The target is a minor capsid protein from Treponema, or possibly one domain of it. The binder is a nanobody of 124 residues.

Target sequence: MKGIAKLVNSYLKKKLDLTIYNDVFADDKAGATDIICRYDPSEAAERRFIDGTRRVEEQLSFYCRSPDATQARDTLDDIIKTLDNHHILQIDDDRLICQCEAVTLPQFVDMSDSGKTTYTCTVKIIYRE

Starting nanobody: QVQLVESGGGLVQAGGSLRLSCAASGRTDDTNAMGWFRQAPGKEREFVAAISLRRGNTYYADSVKGRFTISRDNAKNTVYLQMNSLKPEDTAVYYCAAKEFVDILYEPEAYEYWGQGTQVTVSS

A model of the two together, with the target as the first chain:
């Protein structure tokens, strides 16, 4: 589904006040905690039912970079807990009824030379269309 | 069910300071924004300040910017309002409020839970 990351990130902005950018981290401001979201279309799956509807699974990965490793992990944990279970995601006329679940819990990625730690998690978005 | 309890109100001279506290209890897991509103006699309840509990972003009414500071404790269940350079027009009952979403922060009708209020009186 086009714009699934936009729908999910808009919900997280409204619910948790998280600003999430796509694909790459921007400039590394001192002391800042940054979050990005990556959509991987190669992880998408679908199954068609006899009634002509289909079950679609898509995956989003979140990366949180922070000078405070606990804050990086907790931010991703908040995302996972907030997305868990059923949702109605909507921006204007774009609407999605879905189920979300964790594929991976927060895991360490790397530490930058400036001392910031990056963690990642992956969630699955399941819907019918 | 979330319960909110304000404290710290009182009488203070113009130019003085007060610190208000709001303790949240009960099922606070789904509460993501807390704020302060105030209501002077004969006036409608007006927005003062709000904070996103997970991120710590702060939001202020223009009339209090630079004088008031909203903050939260580490457990994210107590919110504070530091009020400096108080003026007689700050006299009001101050209410703590909480809501699930960190949007529509300036509208009292968008807040789901309310405290009983604490009186702040600023004398000339």
């Amino acid at each position: 589904m086009k714009g699934i990351a936009k729908l999910v990130n808009s919900y997280l902005k409204k619910k948790l006040d998280l600003t999430i950018y796509n694909d790459v981290f921007a400039d590394d401001k001192a002391g800042a905690t940054d979050i990005i979201c990556r959509y991987d279309p190669s992880e998408a799956a679908e199954r068609r039912f006899i009634d002509g509807t289909r079950r679609v699974e898509e995956q989003l990965s979140f990366y949180c970079r922070s000078p405070d490793a606990t804050q990086a992990r907790d931010t991703l944990d908040d995302i996972i807990k907030t997305l868990d279970n059923h949702h109605i995601l909507q921006i204007d006329d774009d609407r999605l009824i879905c189920q979300c679940e964790a594929v991976t819990l927060p895991q360490f990625v790397d530490m930058s030379d400036s001392g910031k730690t990056t963690y990642t998690c992956t969630v699955k978005i399941i819907y019918r269309e | 069910q979330v319960q909110l309890v304000e404290s710290g109100g009182g009488l203070v001279q113009a130019g003085g300071s007060l610190r208000l506290s709001c303790a949240a209890s009960g099922r606070t897991d789904d509460t993501n924004a807390m704020g302060w509103f105030r209501q002077a006699p004969g006036k409608e309840r007006e927005f003062v300040a709000a904070i996103s509990l997970r991120r710590g972003n702060t939001y202020y009414a223009d009339s209090v910017k630079g004088r008031f500071t909203i903050s939260r404790d580490n457990a994210k269940n107590t919110v504070y309002l530091q009020m400096n350079s108080l003026k007689p027009e700050d006299t009001a009952v101050y209410y703590c409020a909480a809501k699930e979403f960190v949007d529509i922060l300036y509208e009292p009708e968008a807040y789901e839970y309310w405290g009983q209020g604490t009186q702040v009186t600023v004398s000339s």

Numbering is sequential along each chain. The target's site includes Tyr11, Lys14, Lys15, Leu16, Gln71 and Asp78 in helices, and Asp17 and Leu18 in a loop. Every structure and effect on binding here comes from computation, not experiment.

Mutations are always in the nanobody, and the residues they contact are the target's. Each variant is made from and compared with the reference, the best design so far, initially the starting nanobody.

## Variant 1

Q: How is predicted binding affected by asparagine in place of Arg54 and glutamine in place of Glu100?

A: Negatively. In the reference, Arg54 of CDR2 grazes Leu16 and Asp78, while Glu100 of CDR3 forms a salt bridge with Lys15. The variant has no reliable pose. Neutral glutamine cannot keep that bridge, but either mutation could be responsible.

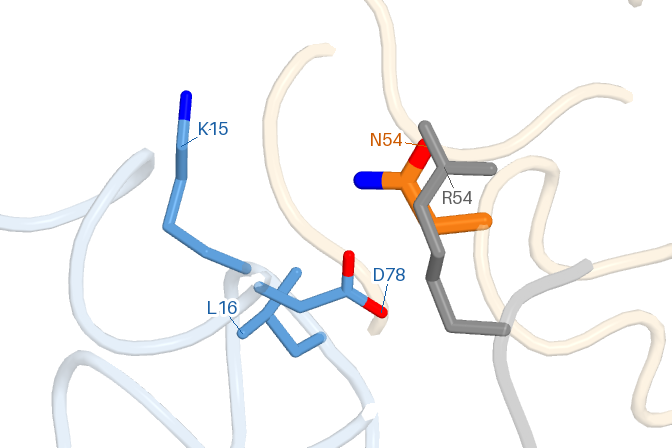
Asparagine in place of Arg54 near target Lys15, Leu16 and Asp78, with the old side chain gray, the new orange and target residues blue. Each close-up shows one of several predicted models, with close polar atoms joined by dashes; a bond that most other predictions lack is treated as absent in the text.

## Variant 2

Q: True or false: glutamine in place of Phe101, with glutamate in place of Asp103, would outperform the reference.

A: False, it is predicted to underperform. Phe101 lies against Tyr11, Lys14 and Lys15, while neighboring Asp103 only brushes Lys14. The variant cannot be placed confidently. Losing the ring, which suits tyrosine and lysine's hydrocarbon stem, is a plausible cause.

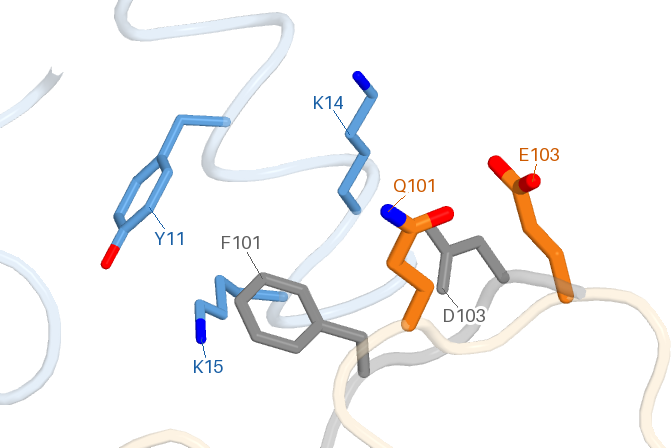
Glutamine in place of Phe101 and glutamate in place of Asp103, near target Tyr11, Lys14 and Lys15.

## Variant 3

Q: Does lysine in place of Arg54 reduce binding?

A: Yes, it is predicted to. Arginine's light contact with Leu16 and Asp78 gives way to an uncertain pose, so positive charge alone seems insufficient.

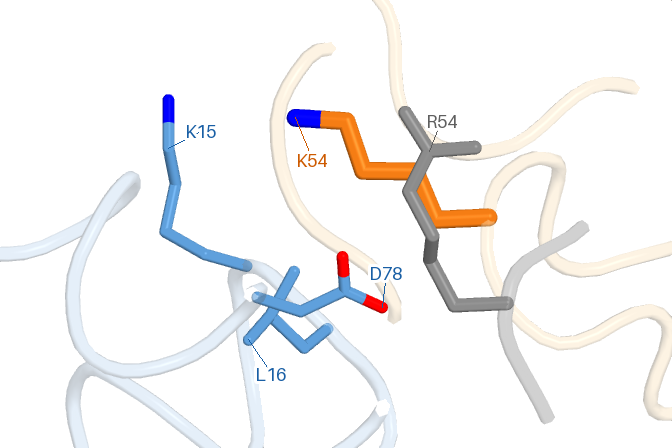
Lysine in place of Arg54, near target Leu16 and Asp78.

## Variant 4

Q: Is leucine in place of Val102 positive, negative or null for predicted affinity?

A: Negative, most likely. Val102 in CDR3 rests against Asp17 and makes a backbone-to-backbone hydrogen bond with Lys14. No dependable pose emerges with leucine. Valine's compact, branched shape may help hold the backbone in position.

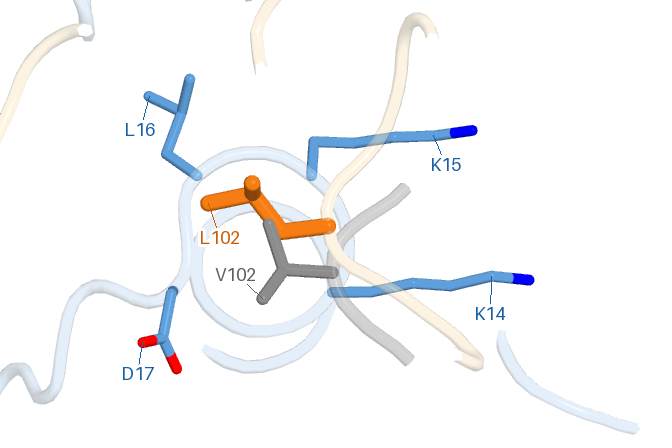
Leucine in place of Val102, near target Lys14 and Asp17.

## Variant 5

Q: Would one anticipate weaker binding with glutamine in place of Arg54?

A: Yes, weaker binding is predicted, and the pose is unresolved. Glutamine lacks arginine's charge and reach, though the original faint contacts with Leu16 and Asp78 hardly explain the sensitivity.

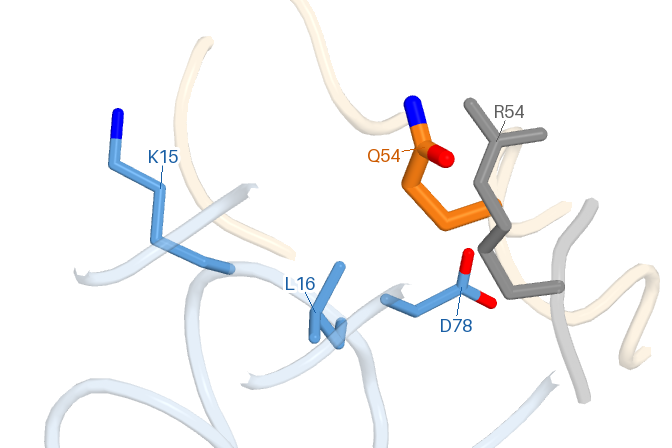
Glutamine in place of Arg54, near target Leu16 and Asp78.

## Variant 6

Q: How do lysine in place of Arg54 and tyrosine in place of Asn57 affect predicted binding?

A: Negatively. Asn57 in CDR2 hydrogen-bonds to Asp17 in the reference, and the variant has no trustworthy pose. Tyrosine may be too bulky, but Lys54 is unfavorable by itself, leaving tyrosine's effect unknown.

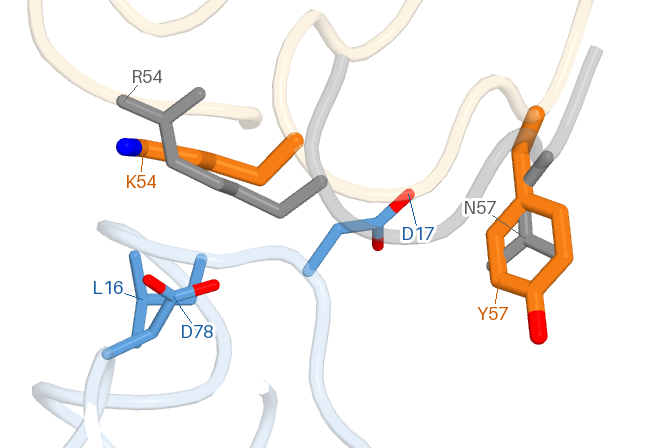
Lysine in place of Arg54 and tyrosine in place of Asn57, near target Leu16, Asp17 and Asp78.

## Variant 7

Q: True or false: tyrosine in place of Phe101 would outperform the reference.

A: False, it is expected to underperform. Tyrosine only adds a hydroxyl to the ring facing Tyr11, Lys14 and Lys15, yet the pose becomes uncertain. The contacts do not reveal why.

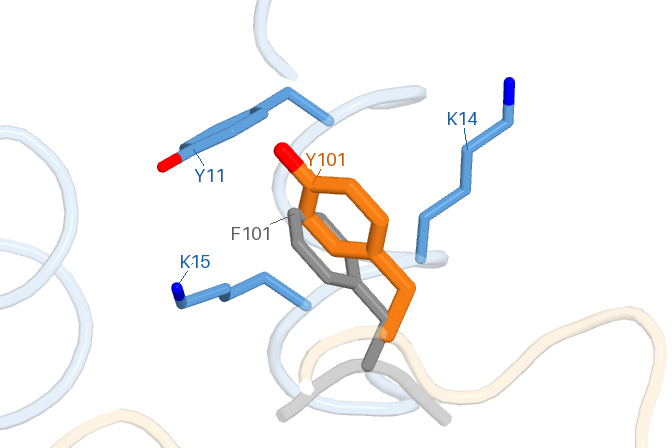
Tyrosine in place of Phe101, near target Tyr11, Lys14 and Lys15.

## Variant 8

Q: Does valine in place of Arg55 reduce binding?

A: No, it greatly increases predicted binding. Like arginine, valine at this CDR2 position sits against Asp17 and Leu18, and Arg54 now settles against Asp78. A compact nonpolar side chain plausibly suits Leu18 and lets the loop seat better. This variant becomes the reference.

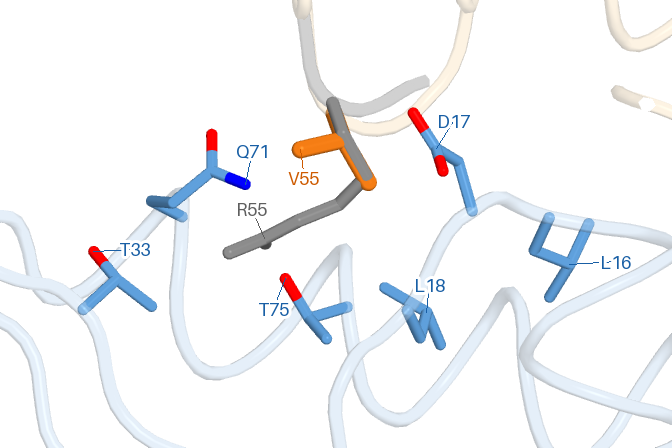
Valine in place of Arg55, near target Asp17 and Leu18.

## Variant 9

Q: How do tyrosine in place of Asp29 and tryptophan in place of Asn32 rate for predicted affinity?

A: Strongly negative, most likely. In the reference's CDR1, Asp29 forms a salt bridge with Lys81, while Asn32 touches Lys15 and Leu16 and hydrogen-bonds to the Lys15 backbone. The variant yields no credible pose. Large aromatics may disrupt these polar contacts, though their separate effects are unknown.

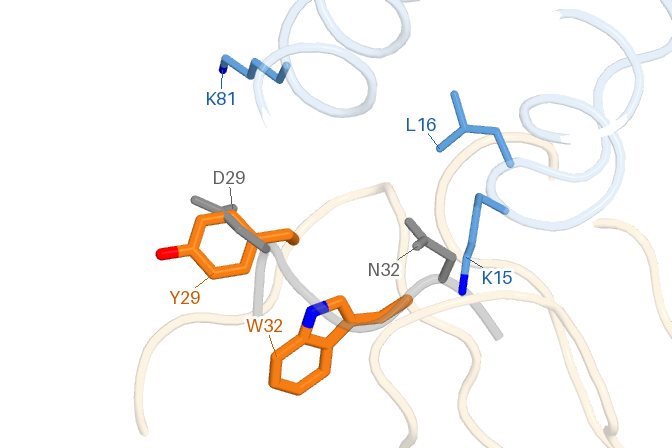
Tyrosine in place of Asp29 and tryptophan in place of Asn32, near target Lys15, Leu16 and Lys81.

## Variant 10

Q: Would one anticipate weaker binding with glutamate in place of Asp103 and glycine in place of Ile104?

A: No, better binding is predicted. Where Asp103 only skims Lys14, Glu103 rests against it and adds a backbone-to-backbone hydrogen bond. Val102 gains packing and a backbone bond with Lys15. Position 104 makes no lasting contact either way. Glycine's flexibility may let CDR3 lie closer, but neither mutation can be credited alone. Both join Val55 in the new reference.

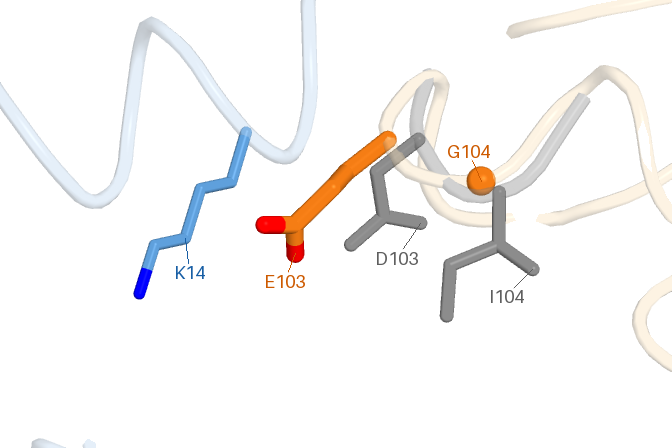
Glutamate in place of Asp103 and glycine in place of Ile104, with target Lys14.

## Variant 11

Q: How is predicted binding affected by threonine in place of Ser52?

A: Negatively. Both residues touch and hydrogen-bond to Asp17 from CDR2, and Arg54 even gains contact with Leu16. The contacts do not explain the drop; perhaps the extra methyl crowds the site.

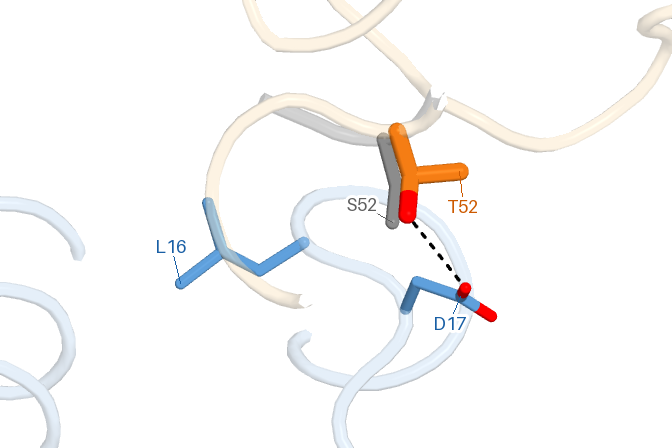
Threonine in place of Ser52, near target Leu16 and Asp17.

## Variant 12

Q: True or false: asparagine in place of Ser52 would outperform the reference.

A: False, it is predicted to underperform by a wide margin. Serine's hydroxyl bonds to Asp17, whereas the asparagine variant finds no convincing pose. Together with threonine, this suggests room for only a very small donor.

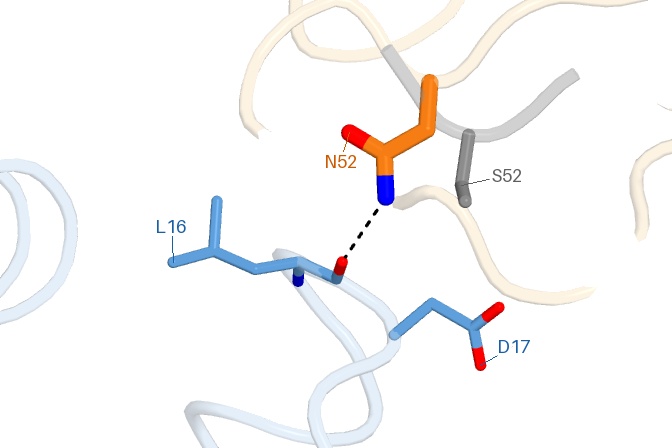
Asparagine in place of Ser52, near target Leu16 and Asp17.

## Variant 13

Q: Does threonine in place of Phe101 reduce binding?

A: Yes, sharply, according to the prediction. Threonine loses Tyr11 and scarcely reaches Lys14 and Lys15. Although Val102 gains packing with Lys14, the backbone bonds from Val102 to Lys15 and Glu103 to Lys14 disappear, as does Asn32's contact with Leu16. The ring appears to brace the surrounding interface.

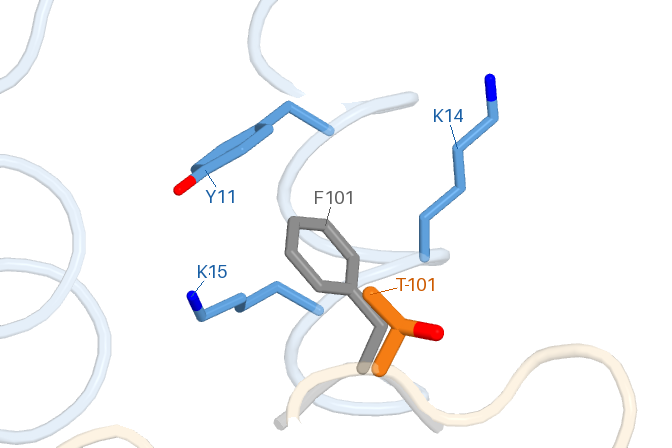
Threonine in place of Phe101, near target Tyr11, Lys14 and Lys15.

## Variant 14

Q: Is arginine in place of Glu100 positive, negative or null for predicted affinity?

A: Negative, most likely. Glutamate's salt bridge with Lys15 is lost, and the like-charged arginine hardly meets that lysine. The nanobody's Asp30 forms a bridge to Lys15 instead, and Arg54 reaches Leu16, but these apparently do not compensate.

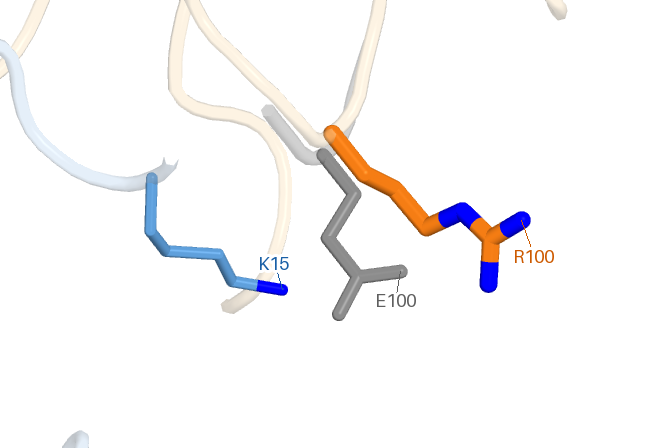
Arginine in place of Glu100, near target Lys15.

## Variant 15

Q: Would one anticipate weaker binding with arginine in place of Val55?

A: Yes, weaker binding is predicted. The restored arginine keeps contact with Asp17 and Leu18 and adds a hydrogen bond to Thr75. That bond may not repay the cost of confining a long, charged side chain.

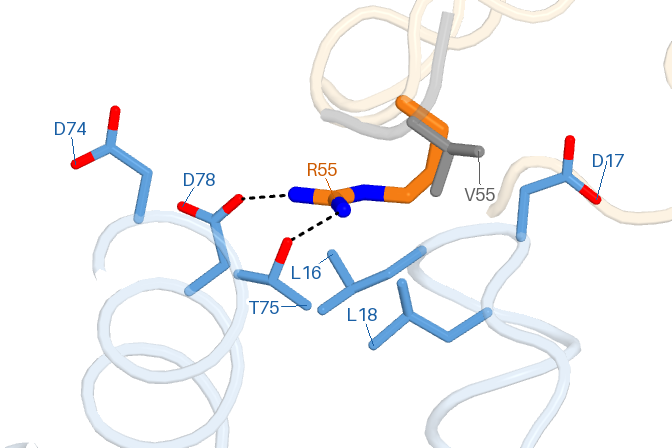
Arginine in place of Val55, near target Asp17, Leu18 and Thr75.

## Variant 16

Q: How do isoleucine in place of Val55 and tyrosine in place of Phe101 affect predicted binding?

A: They don't, really. Isoleucine keeps Leu18 but loses Asp17, and tyrosine retains the ring's contacts with Tyr11, Lys14 and Lys15. Tyrosine is unfavorable in the starting nanobody, so its effect may depend on its surroundings, or isoleucine may offset it. The reference stays.

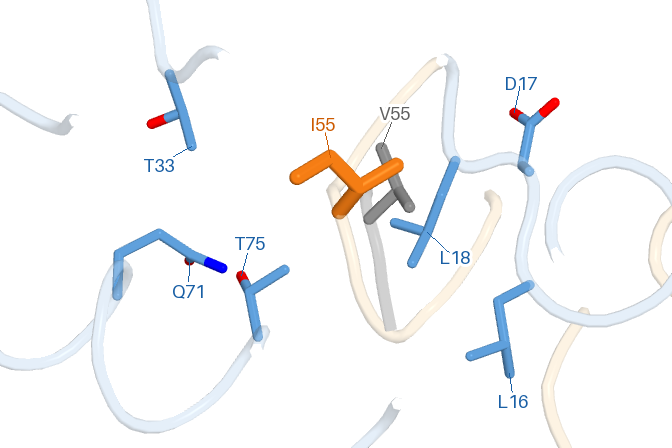
Isoleucine in place of Val55, near target Asp17 and Leu18.

## Variant 17

Q: True or false: histidine in place of Arg54 would outperform the reference.

A: False, it is expected to underperform. Histidine keeps arginine's contact with Asp78, adds a hydrogen bond to it and touches Leu16, so the contacts leave the decline unexplained. Arginine's combination of charge, length and shape may matter.

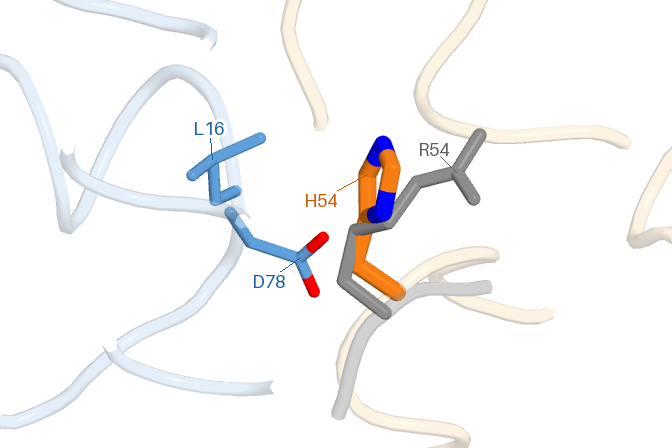
Histidine in place of Arg54, near target Leu16 and Asp78.

## What the target wants

The best design is variant 10, carrying Val55, Glu103 and Gly104. It is predicted to bind far better than the starting nanobody, with a confidently modelled interface.

Final sequence: QVQLVESGGGLVQAGGSLRLSCAASGRTDDTNAMGWFRQAPGKEREFVAAISLRVGNTYYADSVKGRFTISRDNAKNTVYLQMNSLKPEDTAVYYCAAKEFVEGLYEPEAYEYWGQGTQVTVSS

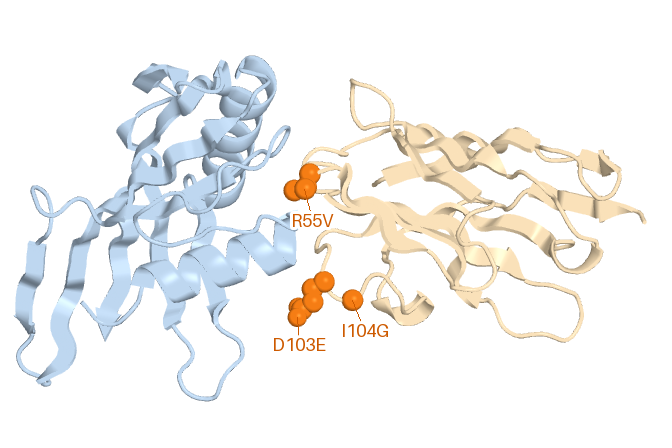
The final complex, with the target pale blue, the nanobody pale orange and side chains that differ from the start as orange spheres.

The predictions favor a CDR2 that surrounds the target's Asp17 with hydrogen-bond donors: a small serine at 52, alongside Asn57 and Tyr59. They also favor a compact nonpolar residue at 55 against Leu18, and arginine at 54 beside Asp78.

In CDR3, they favor an acidic residue at 100 for the target's Lys15, and an aromatic ring at 101 across Tyr11, Lys14 and Lys15, with phenylalanine the safest choice. Val102 and Glu103 bond through their backbones to the target's lysine stretch, with Glu103 and Gly104 supported only as a pair.

The predictions discourage enlarging the nanobody's Ser52 or Val102, replacing Arg54, placing arginine at 55 or 100, removing the ring at 101, and putting bulky aromatics at both 29 and 32. An added hydrogen bond does not by itself improve predicted binding.